# Fitting a helical minibinder to peptide-methionine (R)-S-oxide reductase

How does a helix settle onto a surface where aromatic rings and other greasy side chains lie among arginines and a glutamate? It must cover the nonpolar patches while finding partners for the polar groups it shields from water. That is the problem posed by this site on a eukaryotic peptide-methionine (R)-S-oxide reductase.

Target sequence: MAMEAADRSLPKTDEEWRGLLTQEEYRVLRGKGTERAGTGEYNKFYPAVGCFVCRGCATPLFPAKSKFDSGCGWPAFDSAYKGKVTALEDLSMGVKRWEIICNTCGGHLGHVFFGERFTSTNERHCVNSISIKYQKEEPSPLLETELLKAKVKDADAL

Starting 92-residue minibinder: GLDELMKRLDDLEELIGDFNYEIKMTKKIYKKDKKSMSKKEKKRFKNRLKKLKKMKKQAIHAHNYYLDLYDELDEANGGLHHRHYKRHHYDI

Folding the sequences together gives this model.
């Protein structure tokens, strides 16, 4: 007998998100807030295996192996899984930054920085710990990483 | 109100942190690689560092301005908010 799985769709309204998320999760994932530097669960956490998934929808976003110590007070990753993270232009603070969001649910993750040359990828995904959740289980080994640099206009500008 | 000022202060804290990191890394790369850089490459790095420092200074100025407004409004409302914002020191 094949069991029919209950199909759960993502929340579609702000009210549905507020019912699913804690107040702080909502403030960051939906309200584009930022957790205070140095306070996040994953700041000093460098697992050898697994991945970080979106806390709102569980989409795999970053390999654990892509996490590095940036010293900036937030989790940093040097690459993301292909098709899972979108970079959007962010002019909200009077300077150009690249917001990153979960491509599945639109949850705010943080910002990506290009061309710094500290890592071999030249990308630093600066991510709120509260936007992600660690899981030891790896996604499919066929799921490749990608660099967002090729997907945005003027990525190397400063 | 206070909630709007708090969001602006939180965003400016993030922005200042981003600039601090970029300045740190730019200096690190320059120090590591300067002996192998052309004159043009050295100028490009120095210009990038100058621009980053200018943007950081502007962010600190904005942060401290909104902190003054936050403190004034919080005092007018009885000083009931416990969020701790510290004035940023600008190294010249």
């Amino acid at each position: 007998m094949a069991m029919e799985a209950a199909d759960r769709s993502l929340p579609k309204t702000d009210e549905e998100w507020r019912g699913l998320l804690t107040q702080e999760e909502y403030r960051v994932l939906r309200g584009k807030g930022t957790e205070r530097a140095g306070t996040g669960e994953y700041n000093k956490f460098y697992p050898a295996v697994g991945c970080f998934v979106c806390r709102g929808c569980a989409t795999p976003l970053f390999p654990a192996k892509s996490k590095f110590d940036s010293g900036c007070g937030w989790p940093a990753f040097d690459s993301a899984y292909k098709g899972k993270v979108t970079a959007l232009e962010d002019l909200s603070m009077g300077v150009k930054r690249w917001e990153i969001i979960c491509n599945t649910c639109g949850g705010h993750l943080g910002h990506v920085f290009f061309g710094e040359r500290f890592t071999s990828t030249n990308e630093r995904h600066c991510v709120n710990s509260i936007s992600i959740k660690y899981q030891k289980e790896e996604p499919s080994p066929l799921l490749e990483t990608e660099l967002l640099k090729a997907k945005v206009k003027d990525a190397d500008a400063l | 109100g206070l909630d709007e000022l708090m969001k602006r202060l939180d965003d400016l804290e993030e922005l200042i942190g981003d600039f601090n990191y970029e300045i740190k890394m730019t200096k690190k790369i320059y120090k590591k690689d300067k002996k192998s850089m052309s004159k043009k490459e050295k100028k490009r790095f120095k210009n990038r560092l100058k621009k980053l420092k200018k943007m950081k200074k502007q962010a600190i100025h904005a942060h401290n301005y909104y902190l003054d407004l936050y403190d004034e409004l919080d005092e007018a409302n009885g000083g009931l908010h416990h969020r701790h914002y510290k004035r940023h020191h600008y190294d010249i």

Every structure and outcome here is a computed prediction, untested by experiment. Each round mutates the best binder so far, called the reference. Mutated positions always belong to the binder, whose first helix makes most of the starting contacts.

## Round 1: D18W

D18, in helix 1, forms a salt bridge with target R97 and rests against target F113. In terms of predicted binding, D18W makes the binder inferior to the reference. No reliable bound arrangement emerges, perhaps because the indole is too bulky here.

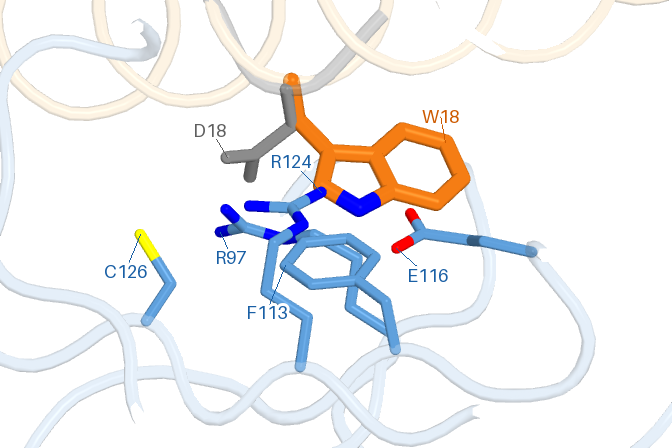
D18W overlaid on the earlier pose near target R97, F113 and R124, with the old side chain gray, the new one orange and target residues blue. Each close-up shows one of several predicted models, with close polar atoms joined by dashes; the text counts only contacts that most of the models share.

## Round 2: E22M

E22, a turn farther along, lies against target E116, bringing two negative charges together. With the reference as baseline, E22M leaves predicted affinity about level. Methionine touches target F113 and L158 instead, but trading repulsion for nonpolar contact brings no evident benefit. E22 stays.

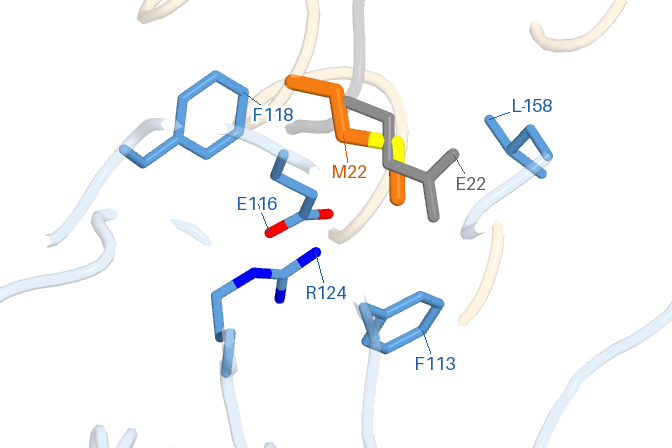
E22M with target F113, E116 and L158.

## Round 3: D18N

D18 still pairs with target R97 beside target F113. Should the binder carry D18N, its affinity is expected to rise sharply. Asparagine keeps the F113 contact and exchanges the salt bridge for a hydrogen bond to target R124. A neutral amide of the same size is probably easier to bury beside an aromatic ring. D18N enters the reference.

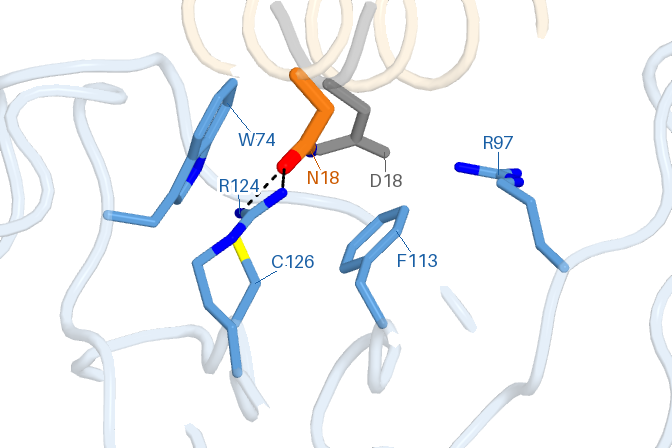
D18N with target R97, F113 and R124.

## Round 4: L12A

L12, in helix 1, leans on target M93. The model estimates that L12A boosts binding. Alanine only grazes M93, but binder D10 gains contact with target T34, including a hydrogen bond to its backbone. Binder K7 swaps a backbone hydrogen bond for packing at target K32, and binder R83 no longer crowds the like-charged target R27 and R36. The smaller side chain may let the binder seat better. L12A is carried forward.

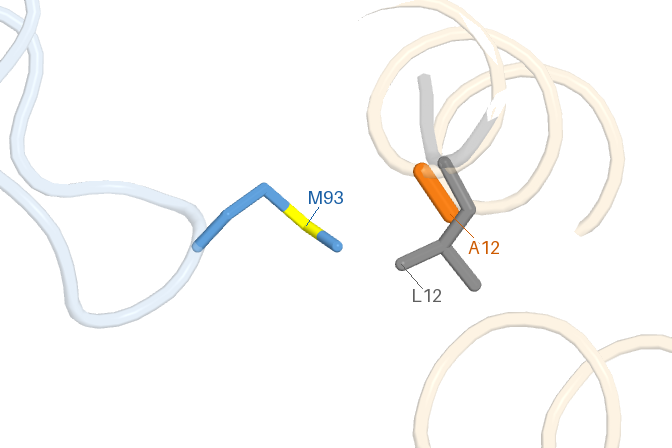
L12A beside target M93.

## Round 5: K24R

K24, in helix 1, has no persistent partner on the target. K24R presumably leaves the binder on par with the reference in predicted binding. Arginine hydrogen-bonds to the backbone of target S70, while binder K51 loses its bond to the backbone of target L158. The two changes may cancel, and K24 stays.

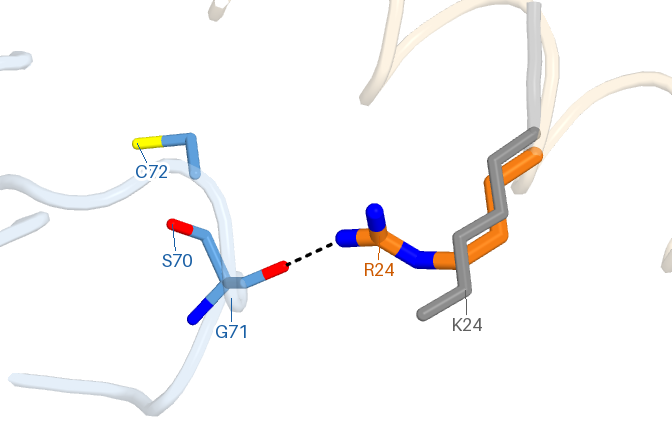
K24R with target S70, G71 and C72.

## Round 6: M25A

M25, in helix 1, lies against target F118. Relative to the reference, M25A greatly lowers computed affinity. Alanine still touches F118, and binder K7 loses contact with target K32. A methyl group likely covers much less of the ring than methionine's long, flexible chain. M25 is retained.

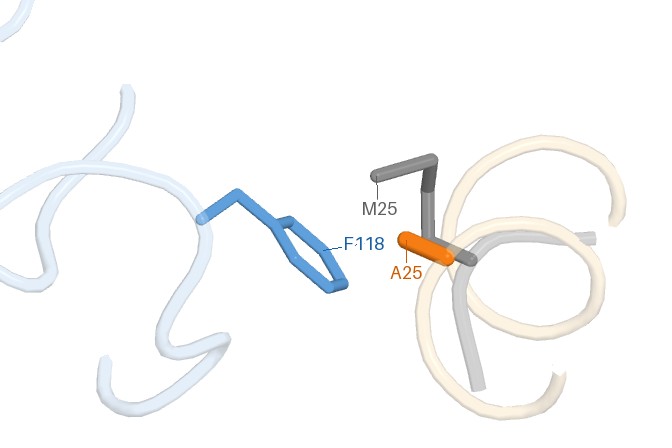
M25A beside target F118.

## Round 7: D11Y

D11, in helix 1, touches target M93 and forms a salt bridge with target R97. If the binder carries D11Y, its predicted affinity falls steeply. Tyrosine contacts target S92, M93 and R97, hydrogen-bonding to R97 and the S92 backbone. However, the salt bridge is gone, along with the K7 contact and D10 hydrogen bond to the target. The new contacts apparently cannot replace the charge pair, so D11 stays.

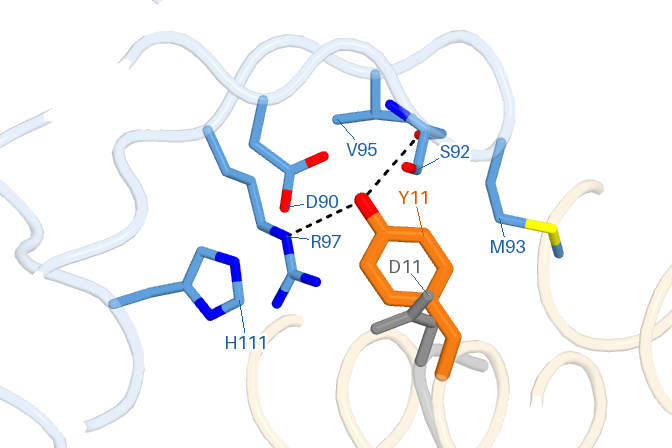
D11Y with target S92, M93 and R97.

## Round 8: E13P

E13, in helix 1, only brushes target W74. By the model's estimate, E13P severely diminishes binding. Proline brushes W74 too, but binder K7 and D10 let go of target K32 and T34, and binder D11 approaches the like-charged target D90. Lacking a backbone NH, proline probably distorts the helix that presents these residues. It is dropped.

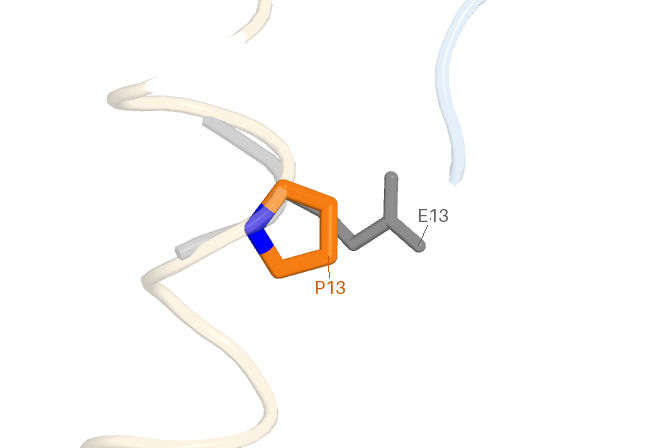
Close-up of E13P, with no target residue near enough to be drawn.

## Round 9: Y66I

Y66, in helix 2, makes only marginal contact with target M93. As modelled, Y66I makes the binder inferior to the reference. Isoleucine has no lasting target contact. So small a change at the interface hardly explains the result; tyrosine may instead support the binder's own fold. Y66 stays.

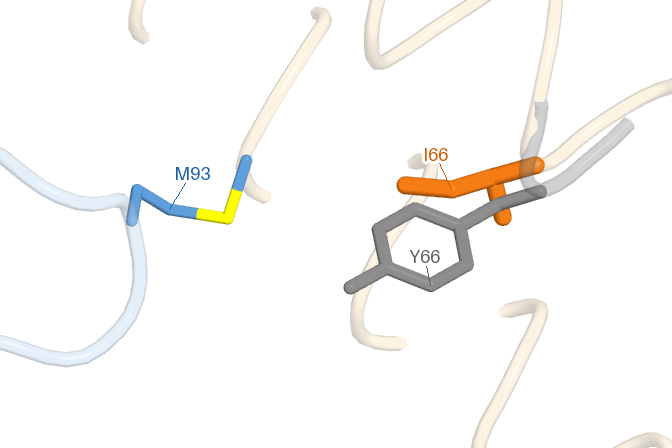
Y66I near target M93.

## Round 10: N18Q

N18 touches target F113 and hydrogen-bonds to target R124. Against the reference, N18Q lowers predicted affinity by a wide margin. Glutamine keeps both interactions and binder F19 reaches target L158, yet binder D10 loses its hydrogen bond to target T34. The extra methylene may nudge the helix out of place. N18 is kept.

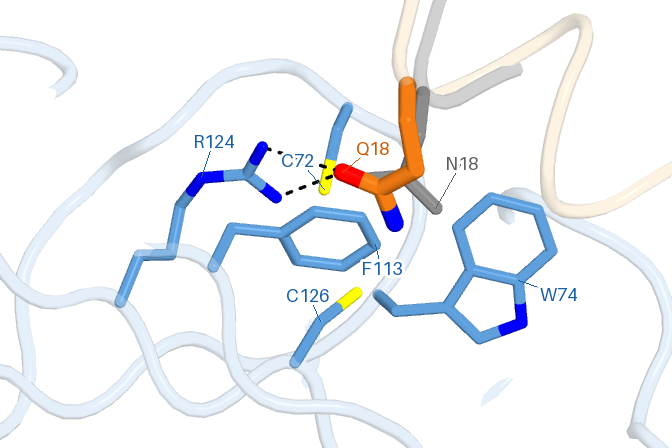
N18Q with target W74, F113 and R124.

## Round 11: N18M

The reference again offers the N18 amide to target F113 and R124. Should it carry N18M, its affinity is expected to fall heavily. The model finds no dependable placement for this variant. Methionine is longer and a poor hydrogen-bond partner for arginine, and either could matter. The reference stands.

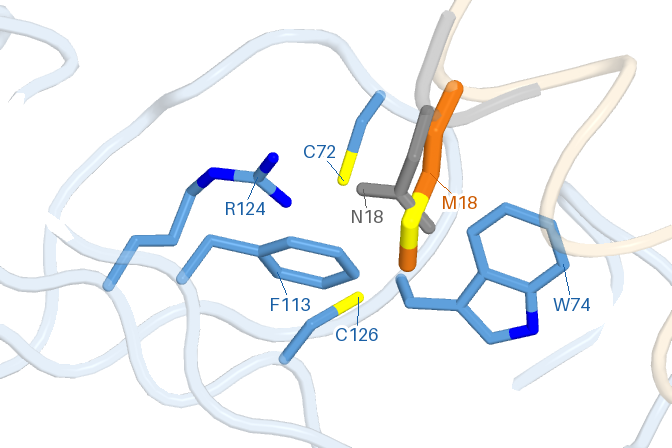
N18M with target C72, F113 and R124.

## Round 12: N18D

This round swaps N18, with its contacts to target F113 and R124, for the original aspartate, now alongside A12. The model estimates that N18D strongly diminishes binding. Aspartate touches F113 and even forms a salt bridge with R124. With size nearly unchanged, the likely cost is burying a charge, possibly worsened by the acidic binder neighbors E14 and E22. N18 remains.

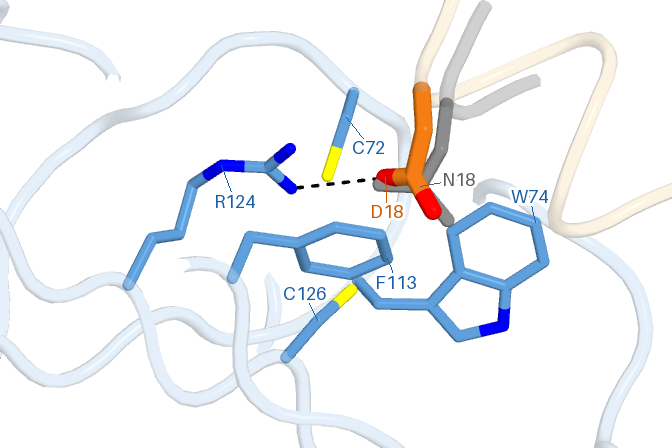
N18D with target F113, R124 and C126.

## Round 13: Y66E

Y66 just skims target M93. For predicted binding, Y66E leaves the binder weaker than the reference. Glutamate finds no stable partner, while binder K51 and H84 lose contacts with target L158 and R36. With both a nonpolar and a charged replacement faring worse, an indirect structural role for tyrosine seems plausible, and it is retained.

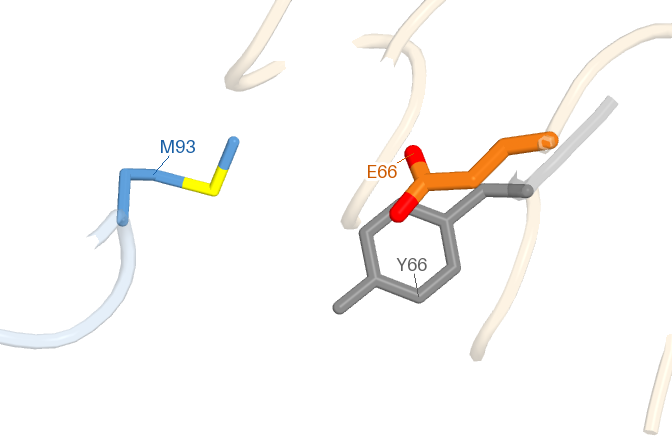
Y66E near target M93.

## Round 14: D11F

D11 sits against target M93 and pairs with target R97. Taking the reference as baseline, D11F lowers computed affinity. The ring touches target M93, V95 and R97, and the binder shifts. Binder E13 and Y21 gain contacts, but binder L15 leaves target M93 and R97. As with tyrosine, added packing seems not to repay the lost salt bridge. D11 stays.

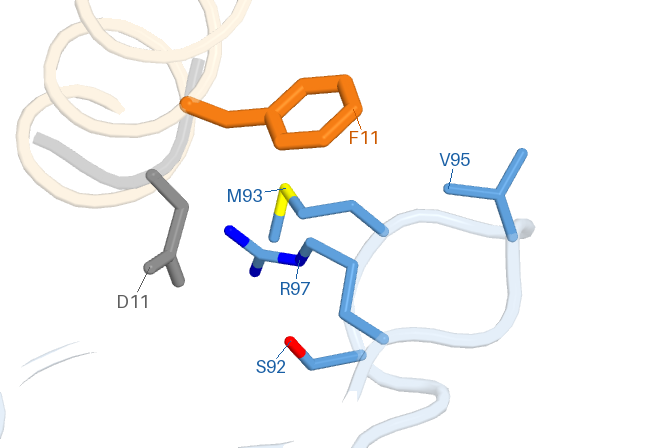
D11F with target M93, V95 and R97.

## Round 15: D11M

A flexible, nonaromatic side chain now replaces D11 at its contacts with target M93 and R97. With D11M, the binder's affinity is predicted to fall. Methionine keeps only the M93 contact. Binder K7 gains a hydrogen bond to the backbone of target G31, but binder D10 releases target T34. Every neutral replacement so far points to the value of the charge, and D11 is kept.

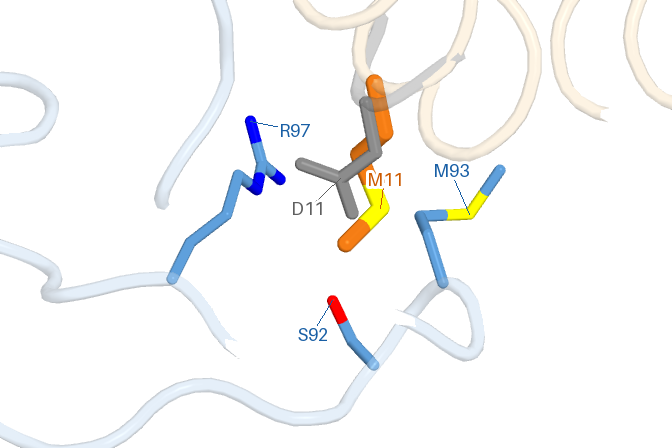
D11M with target S92, M93 and R97.

## Round 16: L52Q

L52, in helix 2, meets L158, the target's last residue. The model estimates that L52Q makes little difference to binding. Glutamine holds no regular contact. Binder K51 loses its hydrogen bond to L158, while binder R48 gains one to the backbone of target E116. Contacts at this edge appear interchangeable, and L52 stays.

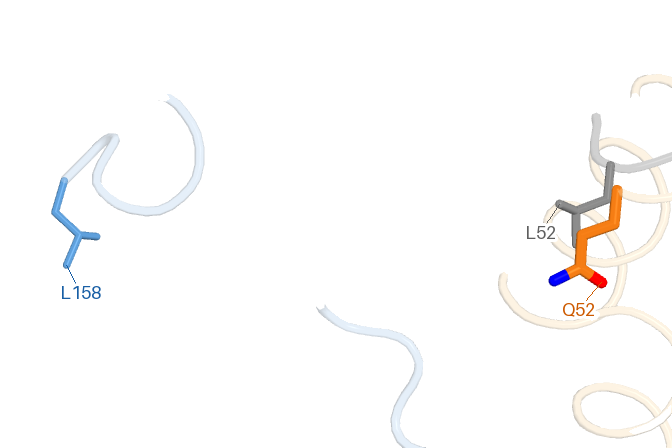
L52Q beside target L158.

## Round 17: E22Q

E22 still presses its negative charge against target E116. In predicted binding, E22Q makes the binder superior to the reference. Glutamine hydrogen-bonds to E116 and touches target F118, although binder K51 loses its bond to target L158. Methionine also removed the charge, without benefit, so the gain probably depends on turning repulsion into a hydrogen bond. E22Q joins the reference.

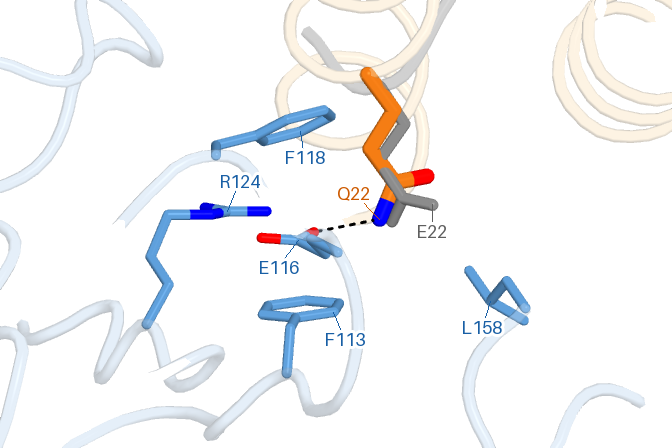
E22Q with target E116 and F118.

## Round 18: N18K

N18 continues to engage target F113 and R124. Compared with the reference, N18K drastically lowers modelled affinity. Lysine touches F113 but hydrogen-bonds to the backbone of target A157 instead of R124, and binder E14 loses its hold on target T34 and W74. A long, positive side chain probably fits poorly among the target's arginines. N18 stays.

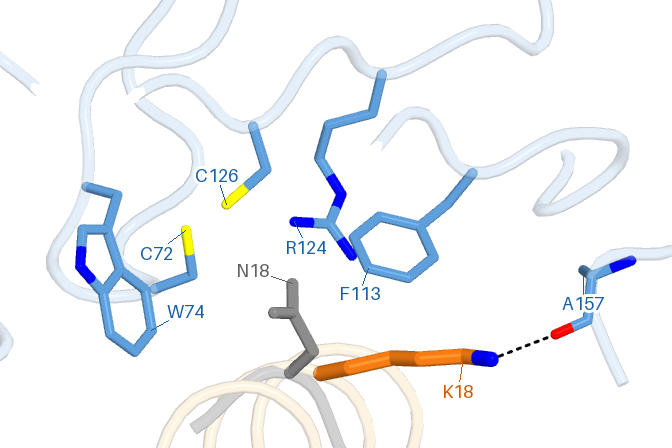
N18K with target F113, R124 and A157.

## What the target asks of a binder

The best design carries L12A+D18N+E22Q. It is predicted to bind far better than the starting binder, with a confidently modelled interface.

Final sequence: GLDELMKRLDDAEELIGNFNYQIKMTKKIYKKDKKSMSKKEKKRFKNRLKKLKKMKKQAIHAHNYYLDLYDELDEANGGLHHRHYKRHHYDI

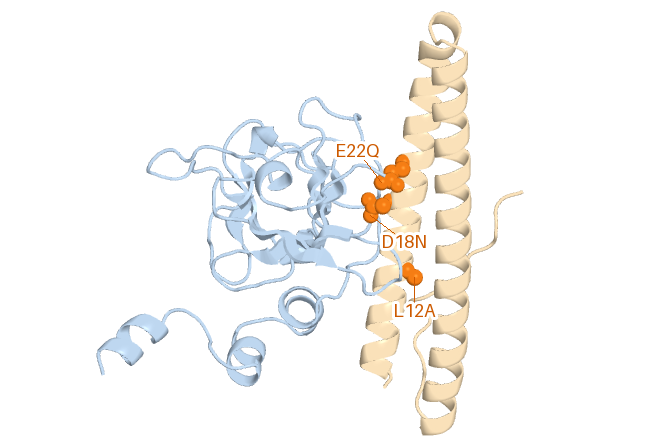
The whole final complex, with the target pale blue, the binder pale orange and side chains that differ from the start as orange spheres.

The predictions favor a continuous first helix, acidic at one end of its binding face, neutral and polar in the middle, and hydrophobic at the other end. Binder D11 and E14 pair with target R97, E14 also hydrogen-bonds to target T34 and H111, and D10 engages target R27 and T34. Binder L15 covers target M93 and V95, while Y21, M25 and I29 gather around target F118. Of these positions, only 11 and 25 are tested directly, favoring aspartate and methionine respectively.

In the middle, position 18 favors the short, neutral amide of asparagine against target F113 and R124, and position 22 favors glutamine as a hydrogen-bond donor to target E116. Position 12 does better with alanine than leucine. Position 66 prefers tyrosine despite scant target contact, while 24 and 52 tolerate the substitutions tried.

The predictions argue against extra length or charge at 18, large neutral residues at 11, an acid facing target E116, trimming M25 to alanine and proline within the binding helix. A new hydrogen bond or salt bridge is no guarantee of stronger predicted binding, especially when contacts elsewhere along the helix give way.